# Antibody variants against a Pseudomonadota Imm33 domain-containing protein

The target is an immunity protein Imm33 domain-containing protein from Pseudomonadota.

Target sequence: MTKKFFLSADQIAPIFPDLGGCLATDRIVVDGQRVGYMYRTKPIRPEDSGWRFFAGDEDEAYMAVQSHHDVYQVNTILNYDPSILPFIDAEIGSKFERDEEGDFVLLDEEA

Starting antibody Fv, numbered sequentially along each chain: VH: QVQLQQSGPRLVRPSQTLSLTCAISGDSLGASLDILSWIRQSPSRGLEWLGRTFAKVPSKNYYAVSVKSRITVNPDTSRNQFTLQLNSVTPEDTALYYCARFVFGIGTGEINYYWGQGTLVTVSS VL: QSALTQPASVSGSPGQSITISCTGTSSELGGYNFVSWYQQHPDKAPKVLLYDGRPASSGVSSRFSGSKSGNTASLTISGLQAEDQADYHCSSTESLDNTVFGGGTKLTVL

In silico complex, binder last:
């Protein structure tokens, strides 16, 4: 089944195209939700930024469906939610979620 | 329609602080994620990026290594402007200073990068 | 920090195509680093033409095109016109805390 992305290719501007690759869920790229949870892990290859992006409402059943997430450029996710950009240089191991005001806050480190 | 208007002194003495202001008209600073930058230009160095900040996250600043110890960029969304302060200036800081604003528009595919008119600042005794 | 290397000047006649080069290190232009091109007329602020090879806006003429191969980026102006006479600057953003510019190229239209 071919995904119908919320933004088409001509809607993706090259804001910072050299930020590497990432994983993101269909809540963001298909449903158009903003990022609600994100973490940076050790890159699995040279082009991987280590970033993993979620809307924050993905439960275990949703995540068990392999096609609900895929590899994207960080620049693509930046077009969906530019509010991630100030945090994109955070250290490997960093985790963020939004507070009640909608601002990203750093969570306790997880290995 | 969106315009950046610069103001500030054109002559600054060595060791003093250079302060410039960039005011935005035709749009509201901080309504979206704005990337706010300062760039300078001189005959000897050409264009030189000095730093950038985010209007909505003013604690996240990125500065060029050459000026990092002396520079501060501050957004002021209540006055619809942002500022540059460069401490301890020397004659090598003589340049044409530009402010710039990157405005991200979701879904347009276009780059909205607005520049001010430039302010020539001379650092001299 | 090193600057990107551009020729100091290039020239061409109306109707011709010209190319301006921009060369850097692998950290500046290699890999996935994007390159921007700016046009600057005398006494004016730079205006972005190309952002990662794409026109920055619909107002940018299709006569401007960009490419990158290895550590060299190129701006090509086809169908050269008198109003193209200006300075041209390349730029590379390596990270949020590092943007570098080339020294600029003066284009003369003869």
């Amino acid at each position: 089944m071919t995904k119908k992305f919320f933004l088409s290719a001509d809607q993706i501007a090259p804001i910072f195209p050299d930020l590497g690759g990432c994983l993101a869920t269909d809540r963001i790229v298909v449903d158009g939700q903003r990022v609600g949870y994100m973490y940076r892990t050790k890159p699995i290859r040279p082009e991987d930024s280590g970033w993993r992006f979620f809307a924050g409402d993905e439960d275990e059943a949703y995540m068990a469906v392999q096609s609900h997430h895929d590899v994207y450029q960080v620049n693509t996710i930046l077009n969906y939610d530019p509010s991630i950009l100030p945090f994109i240089d955070a250290e490997i191991g960093s985790k963020f979620e939004r507070d009640e005001e909608g601002d990203f806050v750093l969570l306790d480190e997880e290995a | 329609q969106v315009q950046l208007q610069q103001s500030g002194p054109r002559l600054v003495r060595p060791s003093q602080t250079l302060s410039l202001t960039c005011a935005i008209s035709g749009d509201s600073l901080g309504a979206s994620l704005d990337i706010l930058s300062w760039i300078r230009q001189s005959p000897s160095r050409g264009l030189e990026w000095l730093g950038r900040t985010f209007a909505k996250v003013p604690s996240k600043n990125y500065y060029a290594v050459s000026v990092k110890s002396r520079i501060t960029v501050n957004p002021d969304t209540s006055r619809n402007q942002f500022t540059l302060q460069l401490n301890s200036v020397t004659p090598e800081d003589t340049a044409l200073y530009y402010c710039a604003r990157f405005v991200f528009g979701i879904g347009t595919g276009e780059i909205n990068y607005y520049w001010g008119q430039g302010t020539l600042v001379t650092v001299s005794s | 920090q090193s600057a990107l290397t551009q020729p100091a000047s290039v020239s061409g006649s109306p109707g011709q195509s010209i190319t301006i080069s921009c060369t850097g290190t692998s950290s500046e232009l290699g890999g996935y680093n994007f390159v921007s091109w700016y046009q600057q007329h005398p006494d004016k602020a730079p205006k972005v033409l190309l952002y990662d090879g794409r026109p920055a806006s619909s107002g940018v003429s299709s006569r401007f095109s960009g490419s990158k191969s290895g550590n060299t980026a190129s701006l090509t102006i086809s169908g050269l016109q008198a109003e193209d006479q200006a300075d041209y600057h390349c730029s590379s953003t390596e990270s949020l805390d590092n943007t570098v510019f080339g020294g600029g190229t003066k284009l003369t239209v003869l």

All structures and binding effects here are computed estimates that only experiments could confirm.

## The aromatic contacts

What does heavy-chain F102W, in CDR-H3, do to the starting design? It ranks about the same, so the start remains the reference, the best design so far, on which each round builds. Heavy-chain F102 rests against target I15. The larger tryptophan has no stable partner, but heavy-chain I35 gains contact with target F16, which may offset the loss.

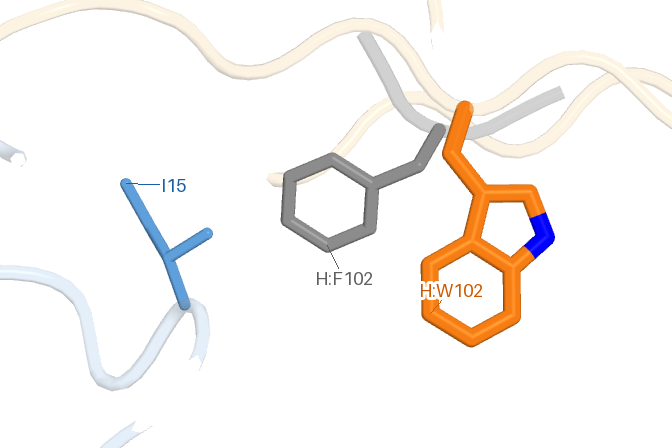
Heavy-chain F102W beside target I15, with the old side chain gray, the new one orange and the target blue. Each close-up shows one of several predicted models, with close polar atoms joined by dashes; the text counts only contacts that most of the models share.

How do heavy-chain F54H, in CDR-H2, and light-chain Y51R, in the framework, fare together? The variant is a far poorer predicted binder and is dropped. In the reference, heavy-chain F54 covers target L85 and P86, while light-chain Y51 lies against target P14. A polar ring and a positive charge plausibly suit these nonpolar partners badly, but the model cannot place the variant reliably, and neither mutation is tested alone.

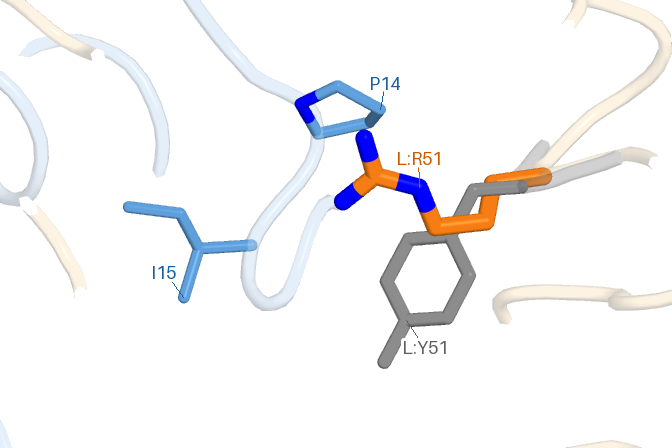
Light-chain Y51R near target P14 and I15, with the variant laid onto the earlier design's pose.

What follows from two tyrosines in CDR-H3, heavy-chain F104Y and G107Y? The pair scores far below the reference, which stays in place. Heavy-chain F104 fits against target I15, N79 and P82, and the backbone of heavy-chain G107 hydrogen-bonds to target Q11. With no trustworthy placement for the variant, the cause is uncertain: the hydroxyl at 104 may be costly to bury, or the loop may need glycine's flexibility.

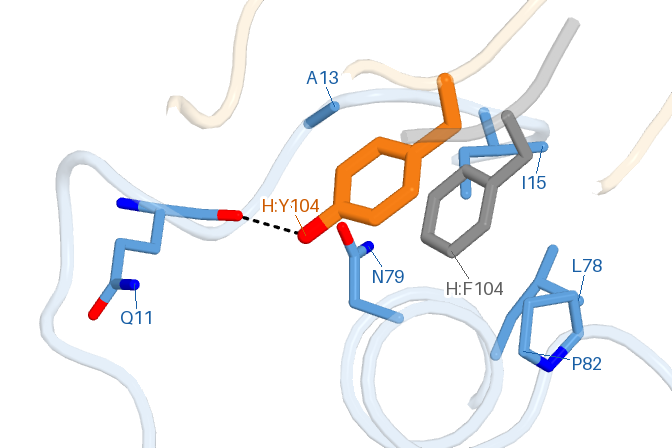
Heavy-chain F104Y among target Q11, A13, I15, L78, N79 and P82.

## The target loop from Q11 to D18 and the patch around P86

Suppose CDR-L1 takes light-chain Y32R and N33S: what happens? The modelled interaction gets much stronger, and this variant becomes the reference. Both original side chains lean on target D18. Now the backbone of light-chain S33 hydrogen-bonds to D18, while light-chain R32 only grazes target D18 and P46. Elsewhere, light-chain Y51 gains a hydrogen bond to the backbone of target I15, and light-chain D52 leaves target P14.

A small serine may let the backbone approach the aspartate, and arginine may add a favorable charge nearby, but their shares cannot be separated.

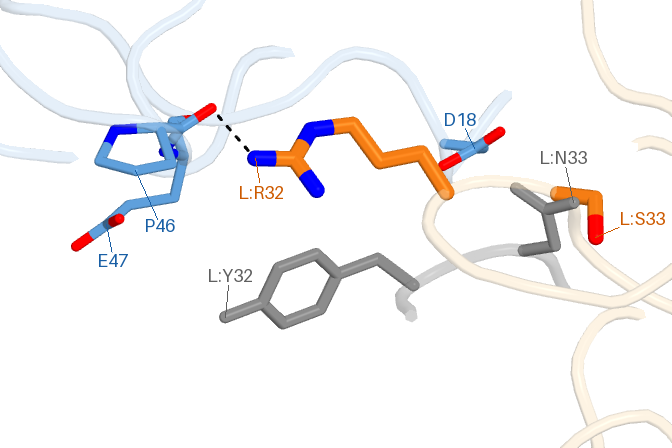
Light-chain Y32R and N33S with target D18, P46 and E47.

Does it matter if heavy-chain F54Y adds a hydroxyl while light-chain Y51F removes one? By the model, the result is far less likely to bind, so neither is kept. Phenylalanine cannot make the hydrogen bond from light-chain Y51 to the backbone of target I15. Tyrosine, meanwhile, brings a polar group to the heavy-chain ring that covers target L85 and P86. Either could hurt, and no dependable complex emerges to tell them apart.

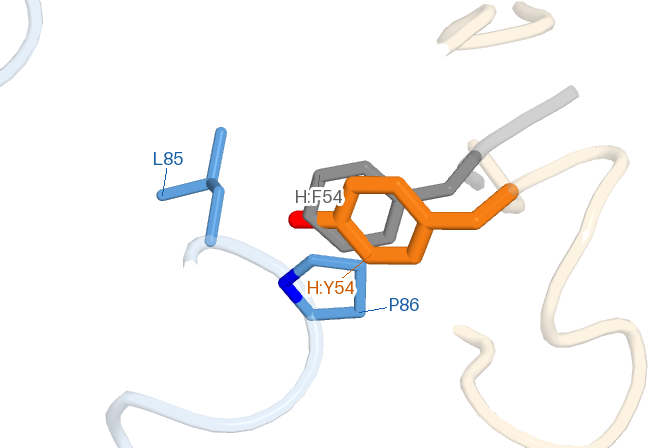
Heavy-chain F54Y beside target L85 and P86.

Where does a variant with heavy-chain G109Y, in CDR-H3, and light-chain F34Y, in CDR-L1, rank? It ranks far lower and is set aside. In the reference, heavy-chain G109 and target Q11 share a backbone-to-backbone hydrogen bond, and light-chain F34 sits against target F16 and P17. A bulky ring in place of glycine could distort the loop, though the variant's position on the target is too uncertain to show this.

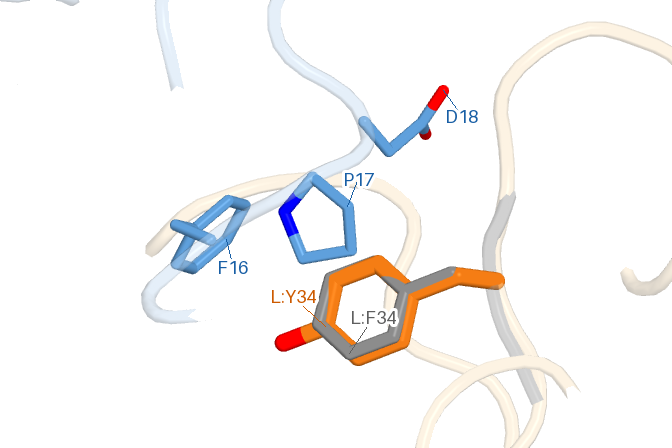
Light-chain F34Y near target F16, P17 and D18, with the variant laid onto the earlier design's pose.

What is the joint effect of heavy-chain K60Y in CDR-H2, light-chain S33H in CDR-L1 and light-chain R54M in CDR-L2? The modelled interaction gets much weaker, and the reference holds. Heavy-chain Y60 contacts target P86 and F87, but gives up the lysine's salt bridge to target D89 and its hydrogen bond to the P86 backbone. Heavy-chain Y62 also leaves D89, bonding to that backbone instead. Light-chain M54 loses the arginine's hold on target P14 and the I12 backbone.

Light-chain H33 does add a hydrogen bond to target D18, but the losses across the interface appear to outweigh the gains.

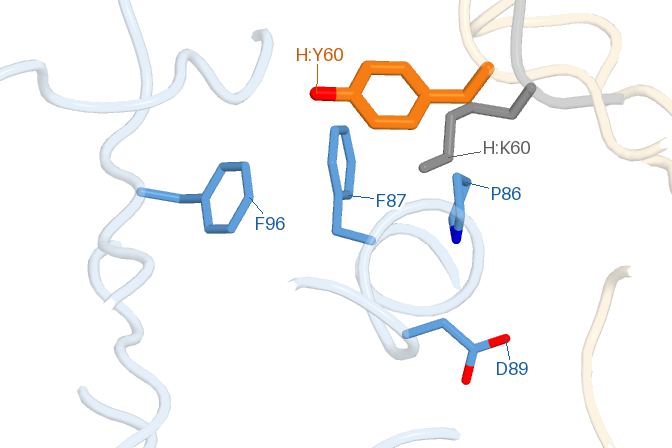
Heavy-chain K60Y with target P86, F87, D89 and F96.

How does heavy-chain G109P do on its own? It scores far below the reference and is discarded. The glycine's backbone hydrogen bond with target Q11 gives way to glancing contacts along target D10 to P14. Proline has no amide hydrogen and restricts the backbone. Together with the tyrosine round, this suggests that the position needs to be small and flexible.

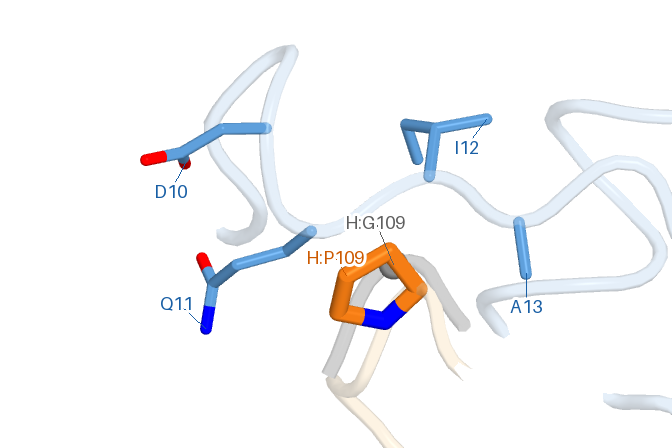
Heavy-chain G109P alongside target D10, Q11, I12 and A13.

## The helical face around P82 and the loop around P17

What comes of placing a negative charge in CDR-H1 with heavy-chain S32D? The variant is a better predicted binder and takes over as the reference. The serine has no lasting contact with the target, and the aspartate just brushes target P82 and S83. Heavy-chain Y62 also gains a hydrogen bond to the backbone of target P86. The benefit may be indirect, since the aspartate's own contacts explain little.

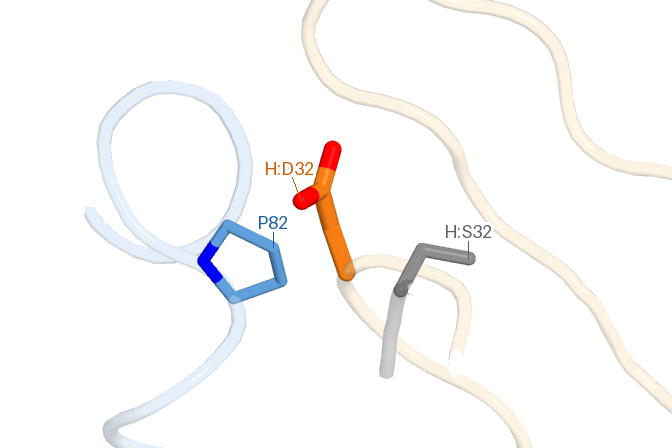
Heavy-chain S32D near target P82.

How does the design respond to heavy-chain K60M with light-chain F34Y and, in CDR-L2, light-chain D52V? It ranks higher, and all three mutations carry forward. In the outgoing reference, heavy-chain K60 only rests on target P86, without its earlier salt bridge; methionine reaches target F87 as well. Light-chain V52 covers target P14 and P17, where aspartate meets only P17. Light-chain Y34 loses the phenylalanine's contacts with target F16, P17 and D18.

Around them, light-chain L96 gains target I88 and D89, heavy-chain Y62 releases D89, and light-chain Y51 leaves target P14. Better nonpolar coverage of the prolines is a reasonable explanation, though no single mutation can take the credit.

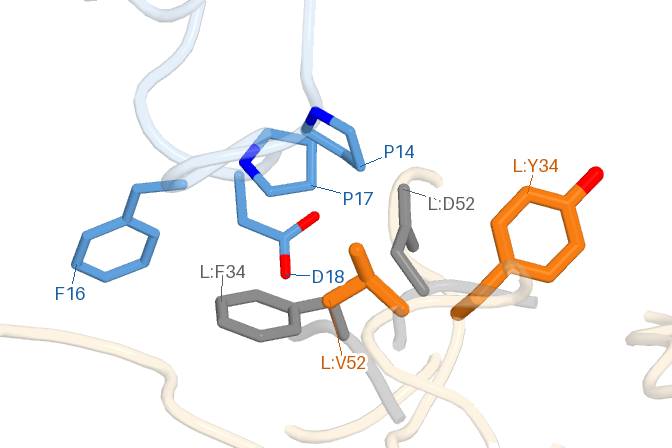
Light-chain F34Y and D52V with target P14, F16, P17 and D18.

## The contacts at I15, D18 and L85

What happens when heavy-chain F102L is paired with light-chain S33P? This is a much poorer predicted binder, leaving the reference unchanged. Heavy-chain L102 loses the ring's contact with target I15, and heavy-chain I111 also comes away from I15. Light-chain S33 by now hydrogen-bonds to target D18 through both backbone and side chain, and proline can donate through neither. The drop may reflect loosening at both sites.

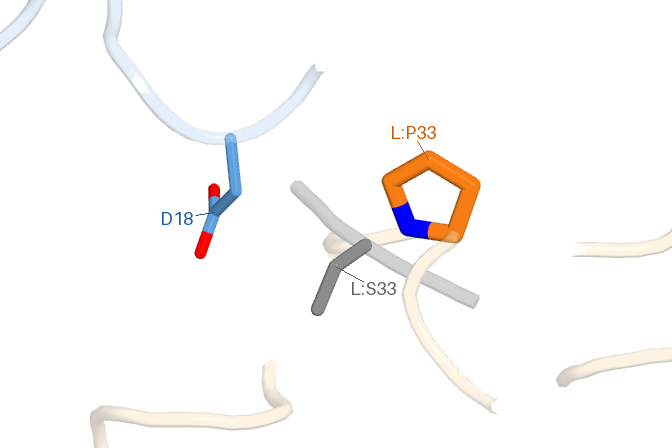
Light-chain S33P beside target D18.

What if heavy-chain L33V shortens a CDR-H1 side chain while heavy-chain F102W enlarges one in CDR-H3? The combination scores below the reference and is not kept. Heavy-chain L33 spans target P82 and L85, whereas valine meets P82 and S83. Tryptophan again lacks a stable partner, and heavy-chain I111 loses target A13, P14 and I15. Since F102W alone is about neutral, valine's shorter reach is a suspect, although that earlier round uses a different background.

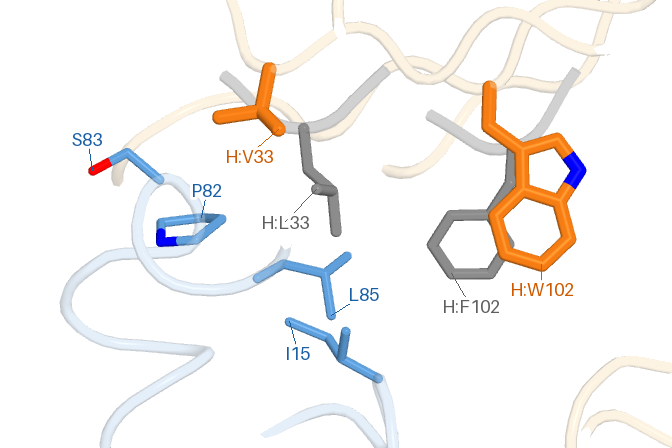
Heavy-chain L33V and F102W among target I15, P82, S83 and L85.

And what of heavy-chain L33D alone? The model makes it far less likely to bind, so leucine stays. Aspartate keeps target P82 but loses L85, and heavy-chain I111 slips off target P14 and I15. New contacts elsewhere, such as heavy-chain F104 with target L78, do not compensate. A charge is probably expensive to bury against this nonpolar patch, unlike at neighboring heavy-chain position 32, which only skims the target.

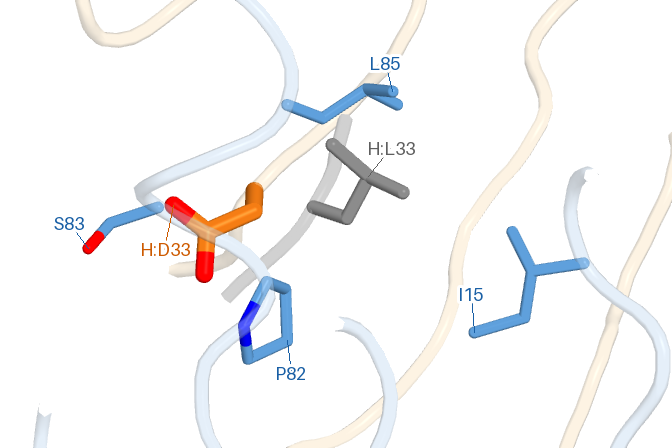
Heavy-chain L33D with target I15, P82, S83 and L85.

How do light-chain S33G, R54P and S95G, one in each light-chain CDR, compare with the reference? Together they rank far lower, and none is retained. Light-chain G33 keeps only a faint contact with target D18 in place of the serine's hydrogen bonds, and light-chain P54 loses the arginine's contact with target P14. Light-chain position 95 stays marginal, near target F16 and D89. Besides the lost contacts, glycine and proline may alter the loops' shapes.

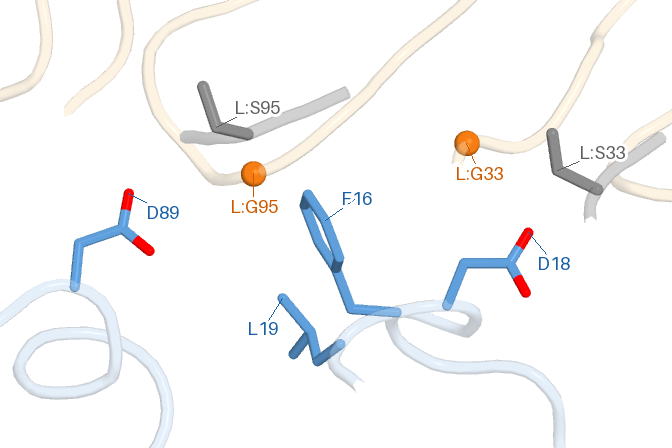
Light-chain S33G and S95G near target F16, D18, L19 and D89, with the old binder laid onto the new pose.

What does heavy-chain L33F do in company with light-chain S33G? The variant scores about level with the reference, which is kept. Heavy-chain F33 retains target P82 and L85 and adds S83 and P86, while light-chain G33 lets go of target D18. Light-chain R32 gains a salt bridge to target D89, but heavy-chain F54 loses target L85, heavy-chain F102 loses target I15, and light-chain T93 loses target F16. Gains and losses may cancel, so neither mutation is shown to be neutral alone.

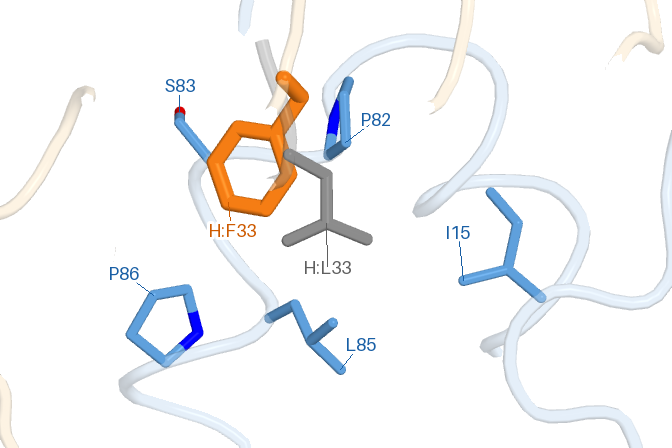
Heavy-chain L33F among target I15, P82, S83, L85 and P86.

What results from more polar rings, with heavy-chain F54Y and F104H? The modelled interaction gets far weaker, and both phenylalanines stay. In the reference, heavy-chain F54 lies on target L85 and P86, and heavy-chain F104 on target A13, I15, N79 and P82. The model finds no convincing arrangement for the variant. These mostly nonpolar surfaces may offer too little to a hydroxyl or an imidazole, which fits every round that changes either position.

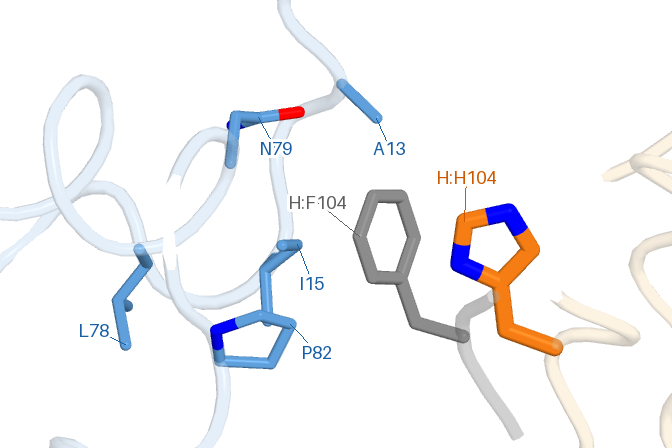
Heavy-chain F104H near target A13, I15, L78, N79 and P82, with the variant laid onto the earlier design's pose.

## The whole interface

The best design of the series carries heavy-chain S32D and K60M with light-chain Y32R, N33S, F34Y and D52V. It ranks far above the start, and its interface is predicted with confidence.

Its sequence: VH: QVQLQQSGPRLVRPSQTLSLTCAISGDSLGADLDILSWIRQSPSRGLEWLGRTFAKVPSMNYYAVSVKSRITVNPDTSRNQFTLQLNSVTPEDTALYYCARFVFGIGTGEINYYWGQGTLVTVSS VL: QSALTQPASVSGSPGQSITISCTGTSSELGGRSYVSWYQQHPDKAPKVLLYVGRPASSGVSSRFSGSKSGNTASLTISGLQAEDQADYHCSSTESLDNTVFGGGTKLTVL

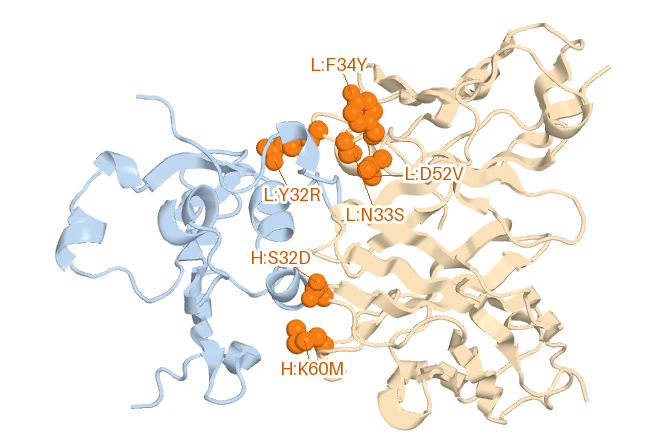
The final complex, with the target pale blue, the binder pale orange and side chains that differ from the start as orange spheres.

On the target's helical face, P82 to F87, the predictions favor nonpolar cover from heavy-chain L33, F54, V57, M60, F104 and I106, with light-chain L96 alongside. Heavy-chain position 33 appears to need a hydrophobic side chain long enough to reach target L85. Phenylalanine is the safest choice at heavy-chain 54 and 104, although neither is changed alone. Aspartate is favored at the edge, at heavy-chain 32.

Along the target loop from A13 to D18, the predictions favor nonpolar contact from heavy-chain F102 and I111 and light-chain V52, with tryptophan tolerated at heavy-chain 102 in the starting design. Hydrogen bonds complete this side, from light-chain S33 to target D18 and from light-chain Y51 to the backbone of target I15.

The predictions argue most directly against aspartate at heavy-chain 33 and proline in place of heavy-chain G109. On the evidence of combined mutations, they also discourage more polar rings at heavy-chain 54 and 104, proline at light-chain 33, and replacing light-chain Y51 or R54.